The target is the plasmid stabilization system protein from the Microgenomates group.

Target sequence: MSEIDEPIYHVFFTKTSHKQYQKLDKLTQKKVDKAILRLQESPNQPNTERLVGHPEAGYRYRIGNYRMLFDIYPDNEIYILHIWPRGKDYKK

Starting antibody Fv, each chain numbered sequentially: VH: QVQLVESGGGVVQPGRSLRLSCAASGFTFRRYIMHWVRQAPGKGLEWVAVIMSYEKFKYYADSVKGRFTISRDNSKNTLYLQMNSLRAEDTAVYYCARNEGRSSLFLHAFDIWGQGTMVTVSS VL: DIQMTQSPSTLSASVGDRVTITCRASQSIDNYLAWYQQKPGKAPKLLIYKASNLQSGVPLRFSGSGSGTEFTLTISSLQPDDFATYYCQQSDFDSTFGQGTKVEIK

Modelled complex:
């Protein structure tokens, strides 16, 4: 460990979610950035919902009119899989 | 301190396979996104592949999709490139490169590079 | 696919000159742009990340600017050590490099 302030969880975009992030307006990008900082401390946030039986992702984070879908992997790694507008059904 | 050392380059015939290794030291390898970049003699830089900290997430340049496989062994601090069905146009110096930062939140700039290993594909 | 086009391909300059190299992206890449220096037989060296941030250990005569589709690398006063080929890079998942700009002494 080379840094005292290393986050508890390490959050990553995938290629897909990064493209989705880049298409957001700047205000929404800042809201996503703040959500990521919170996830770096814990995936258990007031805005987090566990998605039981959904093939696309295990968790969803509410960000205003958007939903950020993510999974948790070994060694405290979180991968943001999608960032979709509210009301867009992810398939299945 | 921080170091990347490639190995496994050589001269091979078209259609053959070769496996490159990149040994990492001086940093927490498992947390870093890693890349392969190649440079044909007298030519510019060409990005080849990336592997995320979690090895499931990998992406390839179109020129190598289906033929090359990037992988990592975090317990051995080693990055790999399996190159199958080699072609003459794959002839290059191959560099492994470390992504600046431990997260893809910002950018994929390469702050640490190895010295490269030469792969020559010729009849 | 994003294309990165550098200009000029070759640049001749004297020690002390101000040198500017440009890089254009075929579509907006915000500030996800890096610059590298490469000398013959050596690996590339990162100079600038996020379009304008100077990498640690890089001389202050180097600077980067731009966002969106047009970016510049400037060397305020060219030194003998600055003879090299310079590459811009879309610093994203599937990176794309420009074709390079060779800086030669006049």
């Amino acid at each position: 460990m080379s840094e005292i302030d290393e986050p508890i969880y390490h959050v990553f975009f995938t290629k897909t979610s990064h493209k989705q992030y880049q298409k957001l307006d700047k205000l929404t990008q800042k809201k996503v950035d703040k959500a990521i900082l919170r996830l770096q401390e814990s995936p258990n946030q007031p805005n987090t919902e566990r998605l039981v039986g959904h093939p696309e992702a295990g968790y969803r984070y509410r960000i205003g009119n958007y939903r950020m879908l993510f999974d948790i992997y070994p060694d405290n790694e979180i991968y943001i899989l999608h960032i979709w507008p509210r009301g867009k059904d992810y398939k299945k | 301190q921080v170091q990347l050392v490639e190995s496994g380059g050589g001269v091979v015939q078209p259609g053959r396979s070769l496996r490159l290794s990149c040994a990492a030291s001086g940093f927490t390898f498992r947390r870093y996104i890693m890349h392969w970049v190649r440079q044909a003699p007298g030519k510019g830089l060409e990005w080849v592949a990336v592997i995320m900290s979690y090895e499931k997430f990998k992406y390839y340049a179109d020129s190598v999709k289906g033929r090359f496989t990037i992988s990592r062994d975090n317990s051995k601090n080693t990055l790999y490139l399996q190159m199958n069905s080699l072609r003459a146009e794959d002839t290059a110096v191959y560099y492994c490169a470390r992504n600046e930062g431990r997260s893809s939140l910002f950018l994929h700039a390469f702050d640490i590079w190895g010295q490269g290993t030469m792969v020559t594909v010729s009849s | 696919d994003i294309q990165m086009t550098q200009s000029p391909s070759t640049l001749s300059a004297s020690v002390g000159d101000r040198v500017t190299i440009t890089c254009r992206a075929s579509q907006s890449i915000d500030n996800y742009l890096a610059w590298y220096q490469q000398k013959p037989g050596k690996a590339p060296k990162l100079l600038i990340y996020k379009a304008s941030n100077l990498q640690s250990g890089v001389p202050l005569r180097f600077s980067g600017s731009g966002s969106g589709t047009e970016f510049t690398l400037t060397i305020s006063s060219l030194q003998p050590d600055d003879f090299a080929t310079y590459y811009c890079q879309q610093s994203d998942f599937d990176s794309t490099f420009g074709q390079g700009t060779k800086v030669e002494i006049k």

Every structure here is modelled, and every verdict on binding is a prediction drawn from that modelling rather than a measurement.

Problem: What does heavy-chain S104I, in CDR-H3, do to the starting design?

Solution: The edit is predicted to be neutral. Serine grazes target F12, and isoleucine instead grazes target I36. Heavy-chain L105 gains contact with target D33 while heavy-chain M52 loses target F12. The starting design remains the incumbent, the best so far.

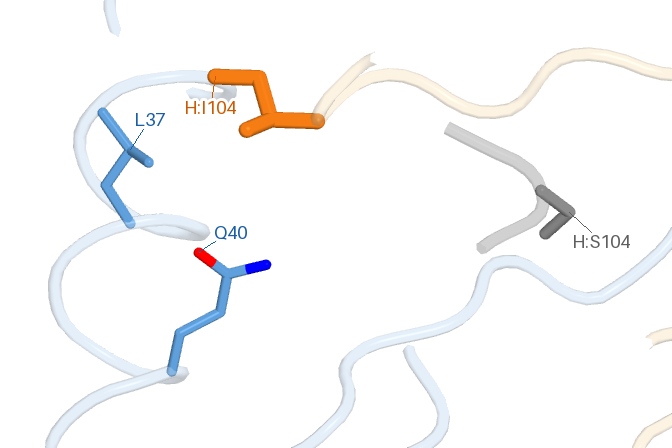
Heavy-chain S104I, with the old binder overlaid on the new pose, shows the old side chain in gray, the new in orange and target L37 and Q40 in blue. These views use one predicted model apiece and draw its polar contacts as dashes; some don't hold up in repeat predictions, and the text doesn't count them.

Problem: How does heavy-chain S53T, in CDR-H2, fare?

Solution: This design is expected to be a stronger binder and becomes the incumbent. Threonine keeps serine's contact with target F12 and its hydrogen bonds to target E77 and Y79, and adds a backbone hydrogen bond to Y79. Its branched side chain may steady the loop against these strand residues.

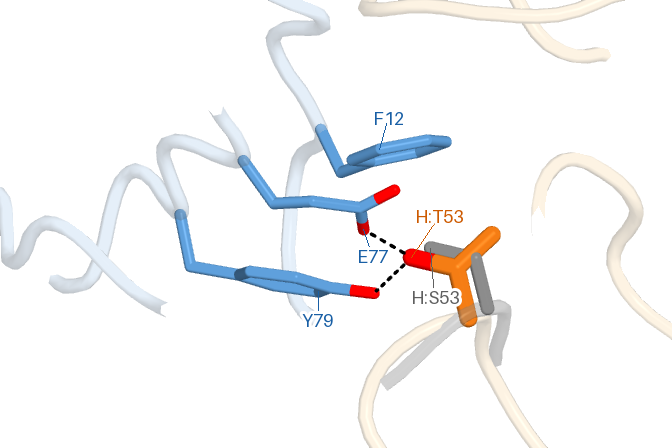
Heavy-chain S53T is shown with target F12, E77 and Y79.

Problem: What follows from heavy-chain T53M and F57L in CDR-H2, with R102K in CDR-H3?

Solution: The trio is predicted to be strongly deleterious. In the incumbent, heavy-chain T53 supplies hydrogen bonds, F57 lies against target T14, Y73, Y79 and L81, and heavy-chain R102 forms a salt bridge with target E6. The variant cannot be placed reliably, so its contacts offer no explanation.

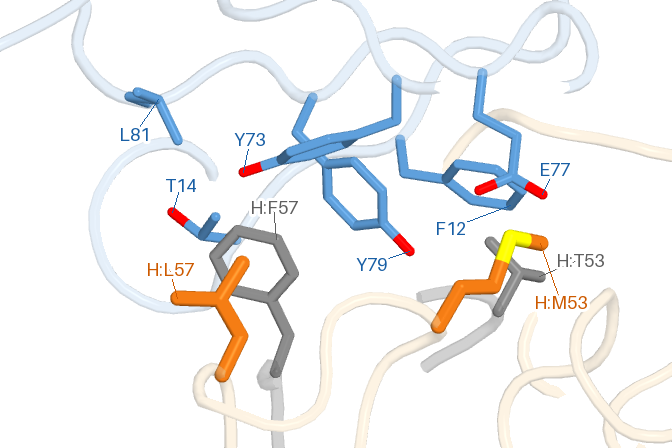
Heavy-chain T53M and F57L appear with target F12, T14, Y73, E77, Y79 and L81.

Problem: What about heavy-chain T53F and Y54I, with light-chain D92Y in CDR-L3?

Solution: A much weaker binder is expected. Heavy-chain F53 lacks the hydroxyl that bonds to target E77 and Y79, and heavy-chain I54 keeps target Y73 but loses Y79. Light-chain Y92 retains aspartate's hydrogen bond to target Q22 but not the one to H18. Any of these losses could contribute.

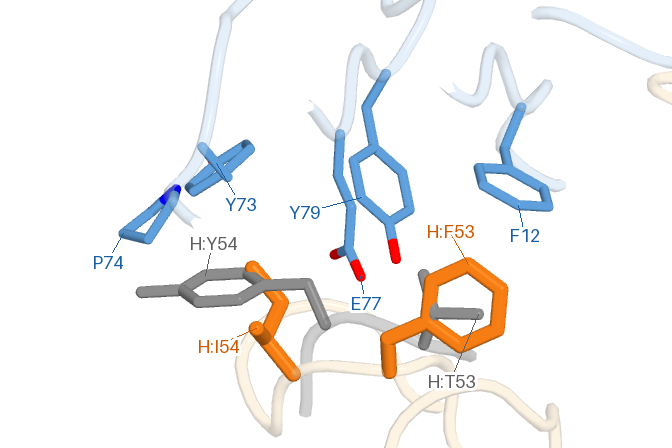
Heavy-chain T53F and Y54I are drawn with target F12, Y73, E77 and Y79.

Problem: How do heavy-chain Y32D and I33L in CDR-H1 combine with S103P in CDR-H3?

Solution: Together they are predicted to be highly deleterious. Heavy-chain I33 rests on target F12, and heavy-chain S103 brushes target V11 and F12; neither replacement holds a contact. Heavy-chain position 32 has no lasting contact either way, so any effect there is probably indirect.

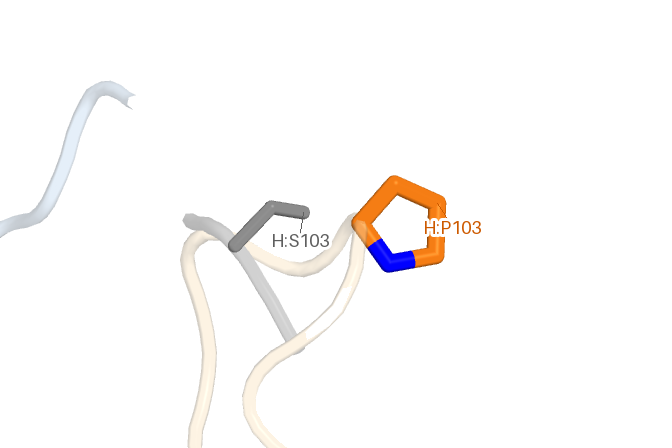
Heavy-chain S103P is shown with the old binder overlaid on the new pose and no target residue near enough to draw.

Problem: What does heavy-chain S104V bring?

Solution: Predicted binding is about the same, so the incumbent stays. Where serine skims target F12 and F13, valine settles against target F13 and I36 and forms a backbone hydrogen bond with V11. Added contacts do not always bring a benefit.

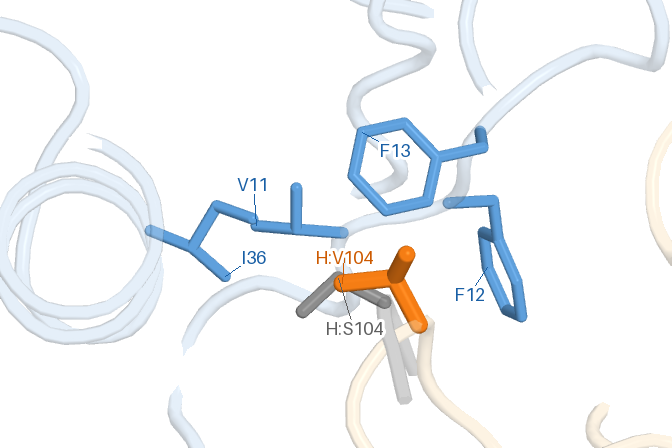
Heavy-chain S104V appears with target V11, F12, F13 and I36.

Problem: What happens with heavy-chain R31H in CDR-H1, plus M52W and F57L in CDR-H2?

Solution: The result is expected to be a far weaker binder. The edits replace an arginine paired with target E77, a methionine touching target F12 and Y79, and the phenylalanine reaching target L81. No trustworthy arrangement of the complex emerges, leaving the cause open.

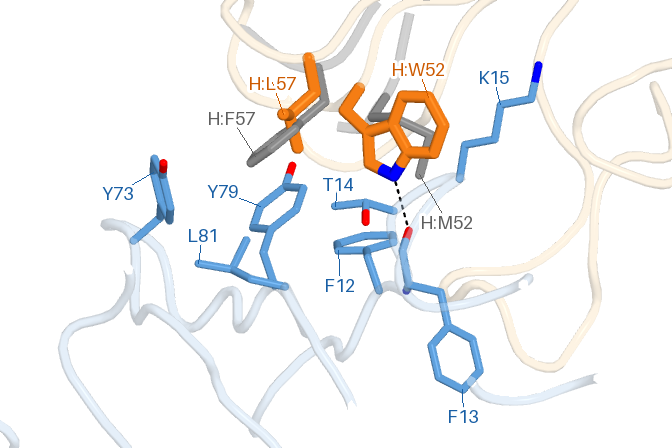
Heavy-chain M52W and F57L are shown with target residues including F12, Y73, Y79 and L81.

Problem: Where does heavy-chain S104M lead?

Solution: It is predicted to be neutral and is not kept. Methionine turns serine's light touch on target F12 into fuller contact, yet this position seems tolerant of different side chains.

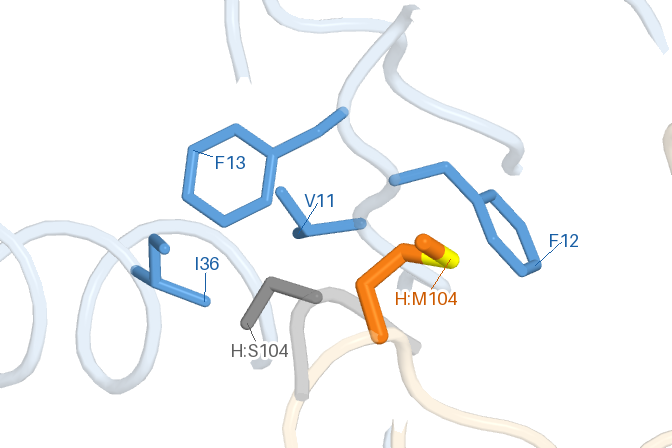
Heavy-chain S104M is drawn with target V11, F12, F13 and I36.

Problem: What is the effect of heavy-chain T53K?

Solution: The edit is predicted to be strongly deleterious. Lysine forms a salt bridge with target E77, and light-chain D30 gains one with target K26. However, threonine's hydroxyl bonds and its contact with target F12 disappear, and heavy-chain R31 leaves target H10. A compact hydroxyl-bearing residue apparently suits this spot better than a long, charged one.

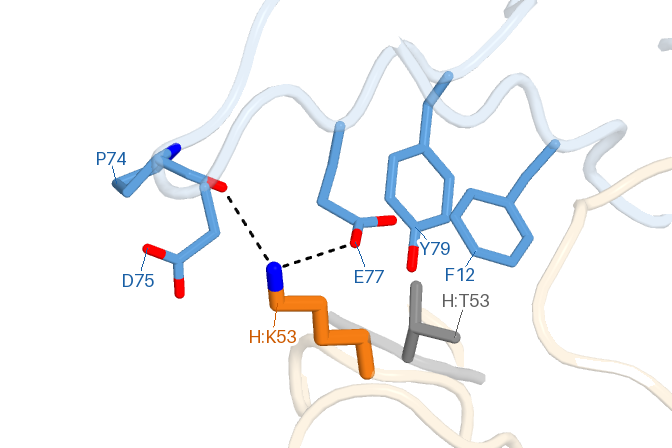
Heavy-chain T53K appears with target F12, D75, E77 and Y79.

Problem: How does a trial of heavy-chain Y54E in CDR-H2, with S104V and L105I in CDR-H3, turn out?

Solution: The combination is predicted to be beneficial, and all three edits enter the incumbent. Glutamate preserves tyrosine's contacts with target Y73 and Y79, including the backbone hydrogen bond, although it sits near the like-charged target E77. Heavy-chain V104 only brushes target Q40, and heavy-chain position 105 has no stable contact before or after. Heavy-chain R31 gains packing against target D75, while heavy-chain R102 loses its salt bridge. These contacts do not clearly explain the gain, and S104V alone is neutral in the predictions.

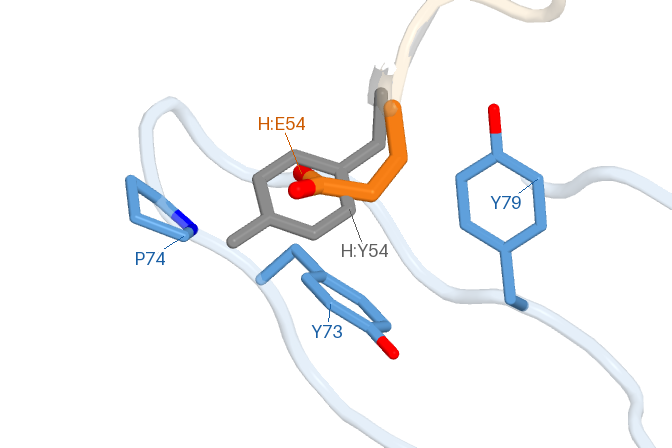
Heavy-chain Y54E is shown with target Y73, P74 and Y79.

Problem: What does light-chain D30N, in CDR-L1, do?

Solution: An equally good binder is expected, and the incumbent stands. Uncharged asparagine gives up the salt bridge to K26 on a target helix, suggesting that this pair contributes little.

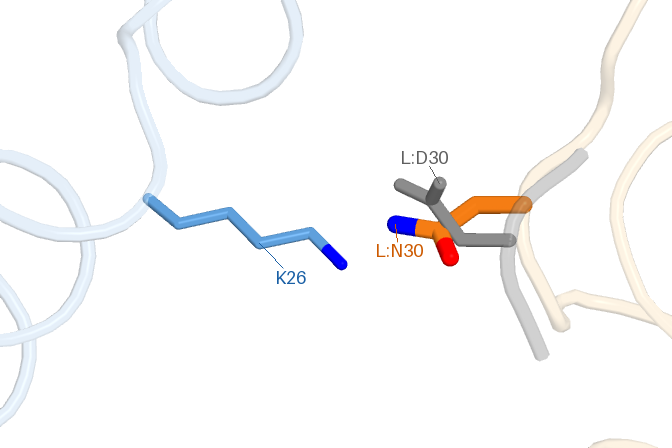
Light-chain D30N is drawn with target K26.

Problem: How does the interface respond to heavy-chain F57K?

Solution: This variant is expected to be a much weaker binder. Lysine still meets target T14, Y73 and Y79 but misses L81, and heavy-chain K56 loses its hydrogen bond to target Y73. A flexible, charged side chain probably covers this largely hydrophobic patch less well than a phenyl ring.

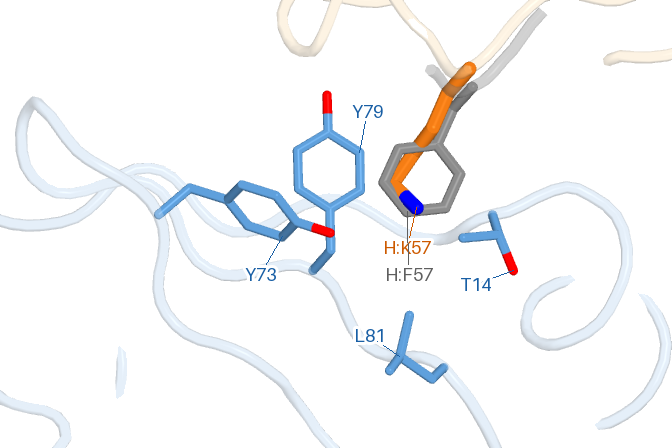
Heavy-chain F57K appears with target T14, Y73, Y79 and L81.

Problem: What comes of heavy-chain M52E, T53S and I105L?

Solution: The set is predicted to be severely deleterious. The modelled placement is too uncertain to yield contacts. Two edits restore starting residues, so suspicion falls on M52E, which puts a charge where methionine touches target Y79, but no trial isolates it.

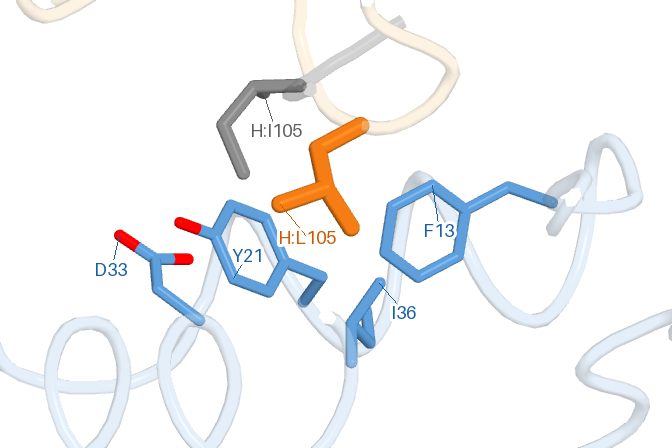
Heavy-chain I105L is shown with target F13, Y21, D33 and I36.

Problem: What about heavy-chain F57M and R102H, with light-chain F93Y in CDR-L3?

Solution: A far weaker binder is expected. Heavy-chain M57 loses target L81, light-chain Y93 loses target F13 and H18, and heavy-chain H102 merely grazes target E6. Hydrogen bonds from heavy-chain K56 and Y59 also vanish. Replacing either phenylalanine may matter.

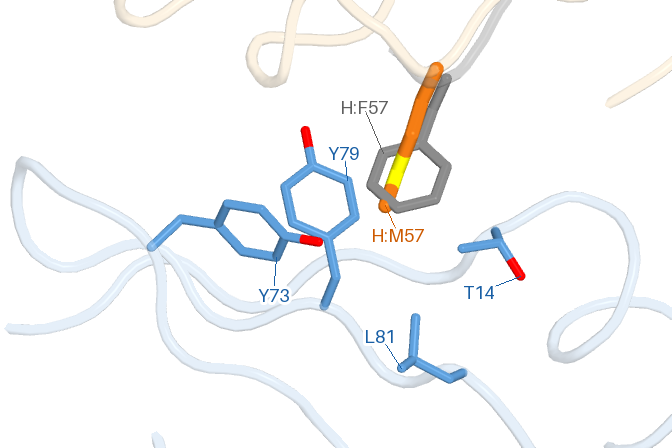
Heavy-chain F57M is drawn with target T14, Y73, Y79 and L81.

Problem: How does light-chain F93L fare alone?

Solution: It is predicted to be deleterious. Phenylalanine spans target F13, T14, K15 and H18, where strand meets helix, whereas leucine reaches only T14 and K15. Light-chain D92 loses its bond to target Q22, though heavy-chain R102 regains target E6. The plain phenyl ring seems to fit this junction better.

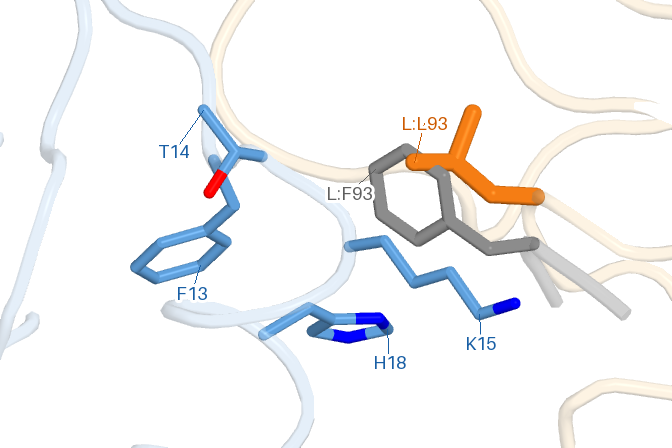
Light-chain F93L appears with target F13, T14, K15 and H18.

Problem: What follows from heavy-chain V104I?

Solution: The prediction is neutral, so valine stays. Its glancing contact with target Q40 goes, and isoleucine finds no steady partner, consistent with a peripheral position.

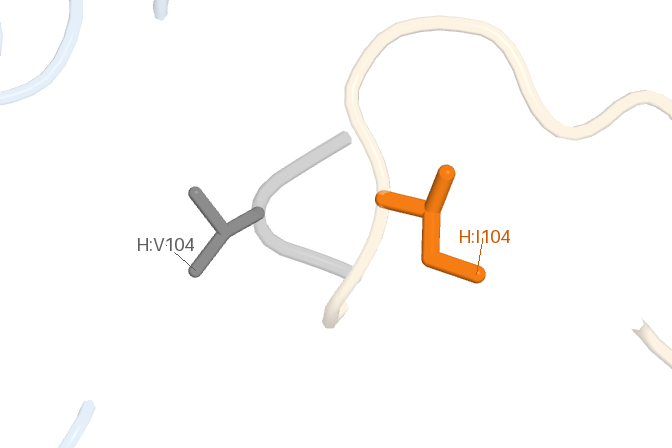
Heavy-chain V104I is shown with the old binder overlaid on the new pose and no target residue within drawing range.

Problem: What do heavy-chain F57W and light-chain D30Y and Y32V do together?

Solution: They are expected to make a weaker binder. Tryptophan keeps all of phenylalanine's partners. In CDR-L1, however, Y30 trades the salt bridge with target K26 for faint contacts, and light-chain V32 loses tyrosine's hold on target H18 and Q22. Heavy-chain R31 also releases target D75 and E77. The blame cannot be assigned to one edit.

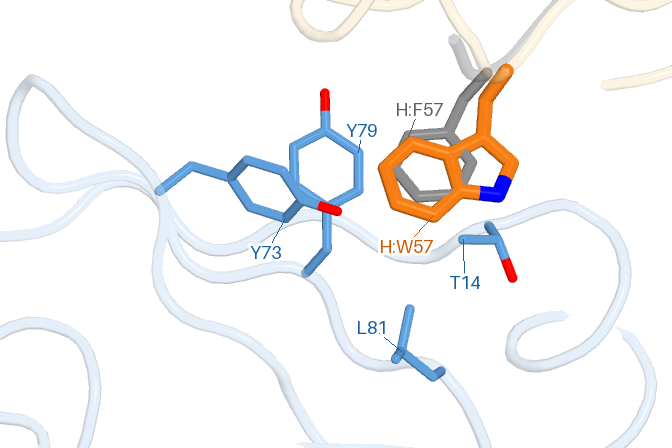
Heavy-chain F57W is drawn with target T14, Y73, Y79 and L81.

Problem: What results from heavy-chain R31Y and G101L with light-chain D92S?

Solution: These edits are predicted to be deleterious. Heavy-chain Y31 only brushes target D75, giving up arginine's bonds to target D75 and E77 and its contact with H10. Light-chain S92 loses the hydrogen bonds to target H18 and Q22. Heavy-chain position 101, in CDR-H3, makes no steady contact either way, so the lost polar bonds are a plausible cause.

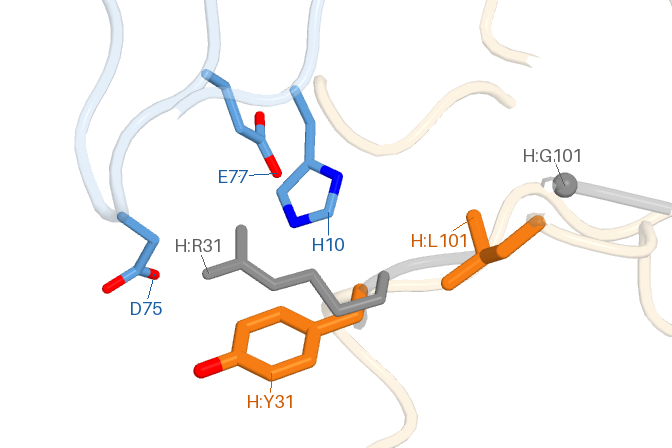
Heavy-chain R31Y and G101L appear with target H10, D75 and E77.

The best design overall carries heavy-chain S53T, Y54E, S104V and L105I. Its interface is modelled with confidence, and it is expected to be a much stronger binder than the start.

Final sequence: VH: QVQLVESGGGVVQPGRSLRLSCAASGFTFRRYIMHWVRQAPGKGLEWVAVIMTEEKFKYYADSVKGRFTISRDNSKNTLYLQMNSLRAEDTAVYYCARNEGRSVIFLHAFDIWGQGTMVTVSS VL: DIQMTQSPSTLSASVGDRVTITCRASQSIDNYLAWYQQKPGKAPKLLIYKASNLQSGVPLRFSGSGSGTEFTLTISSLQPDDFATYYCQQSDFDSTFGQGTKVEIK

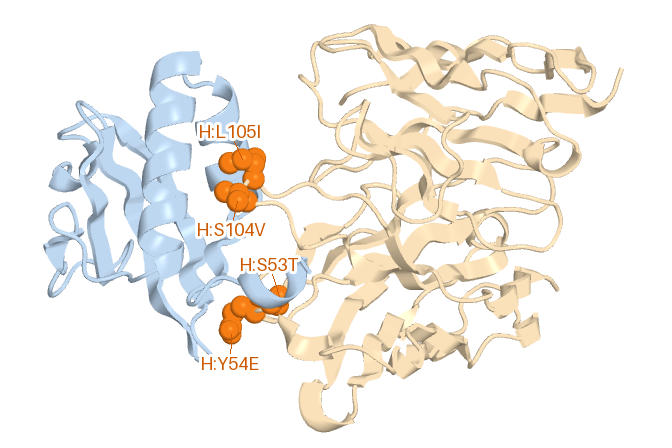
The final complex shows the target in pale blue, the binder in pale orange and side chains that differ from the start as orange spheres.

Against the target's strands, the predictions favor threonine at heavy-chain 53, bonding to target E77 and Y79, and phenylalanine at heavy-chain 57, covering the patch around target Y73 and L81. Where strand meets helix, they favor phenylalanine at light-chain 93.

Combined edits suggest, less certainly, keeping positive R31 and hydrophobic I33 and M52 on the heavy chain, along with E54, V104 and I105 as a set. They also support light-chain Y32 and D92 as partners for target H18 and Q22.

Heavy-chain 104 tolerates several side chains, and light-chain 30 can lose its charge. The predictions argue against long or bulky residues at heavy-chain 53, lysine at heavy-chain 57 and leucine at light-chain 93, even when a salt bridge is gained in exchange.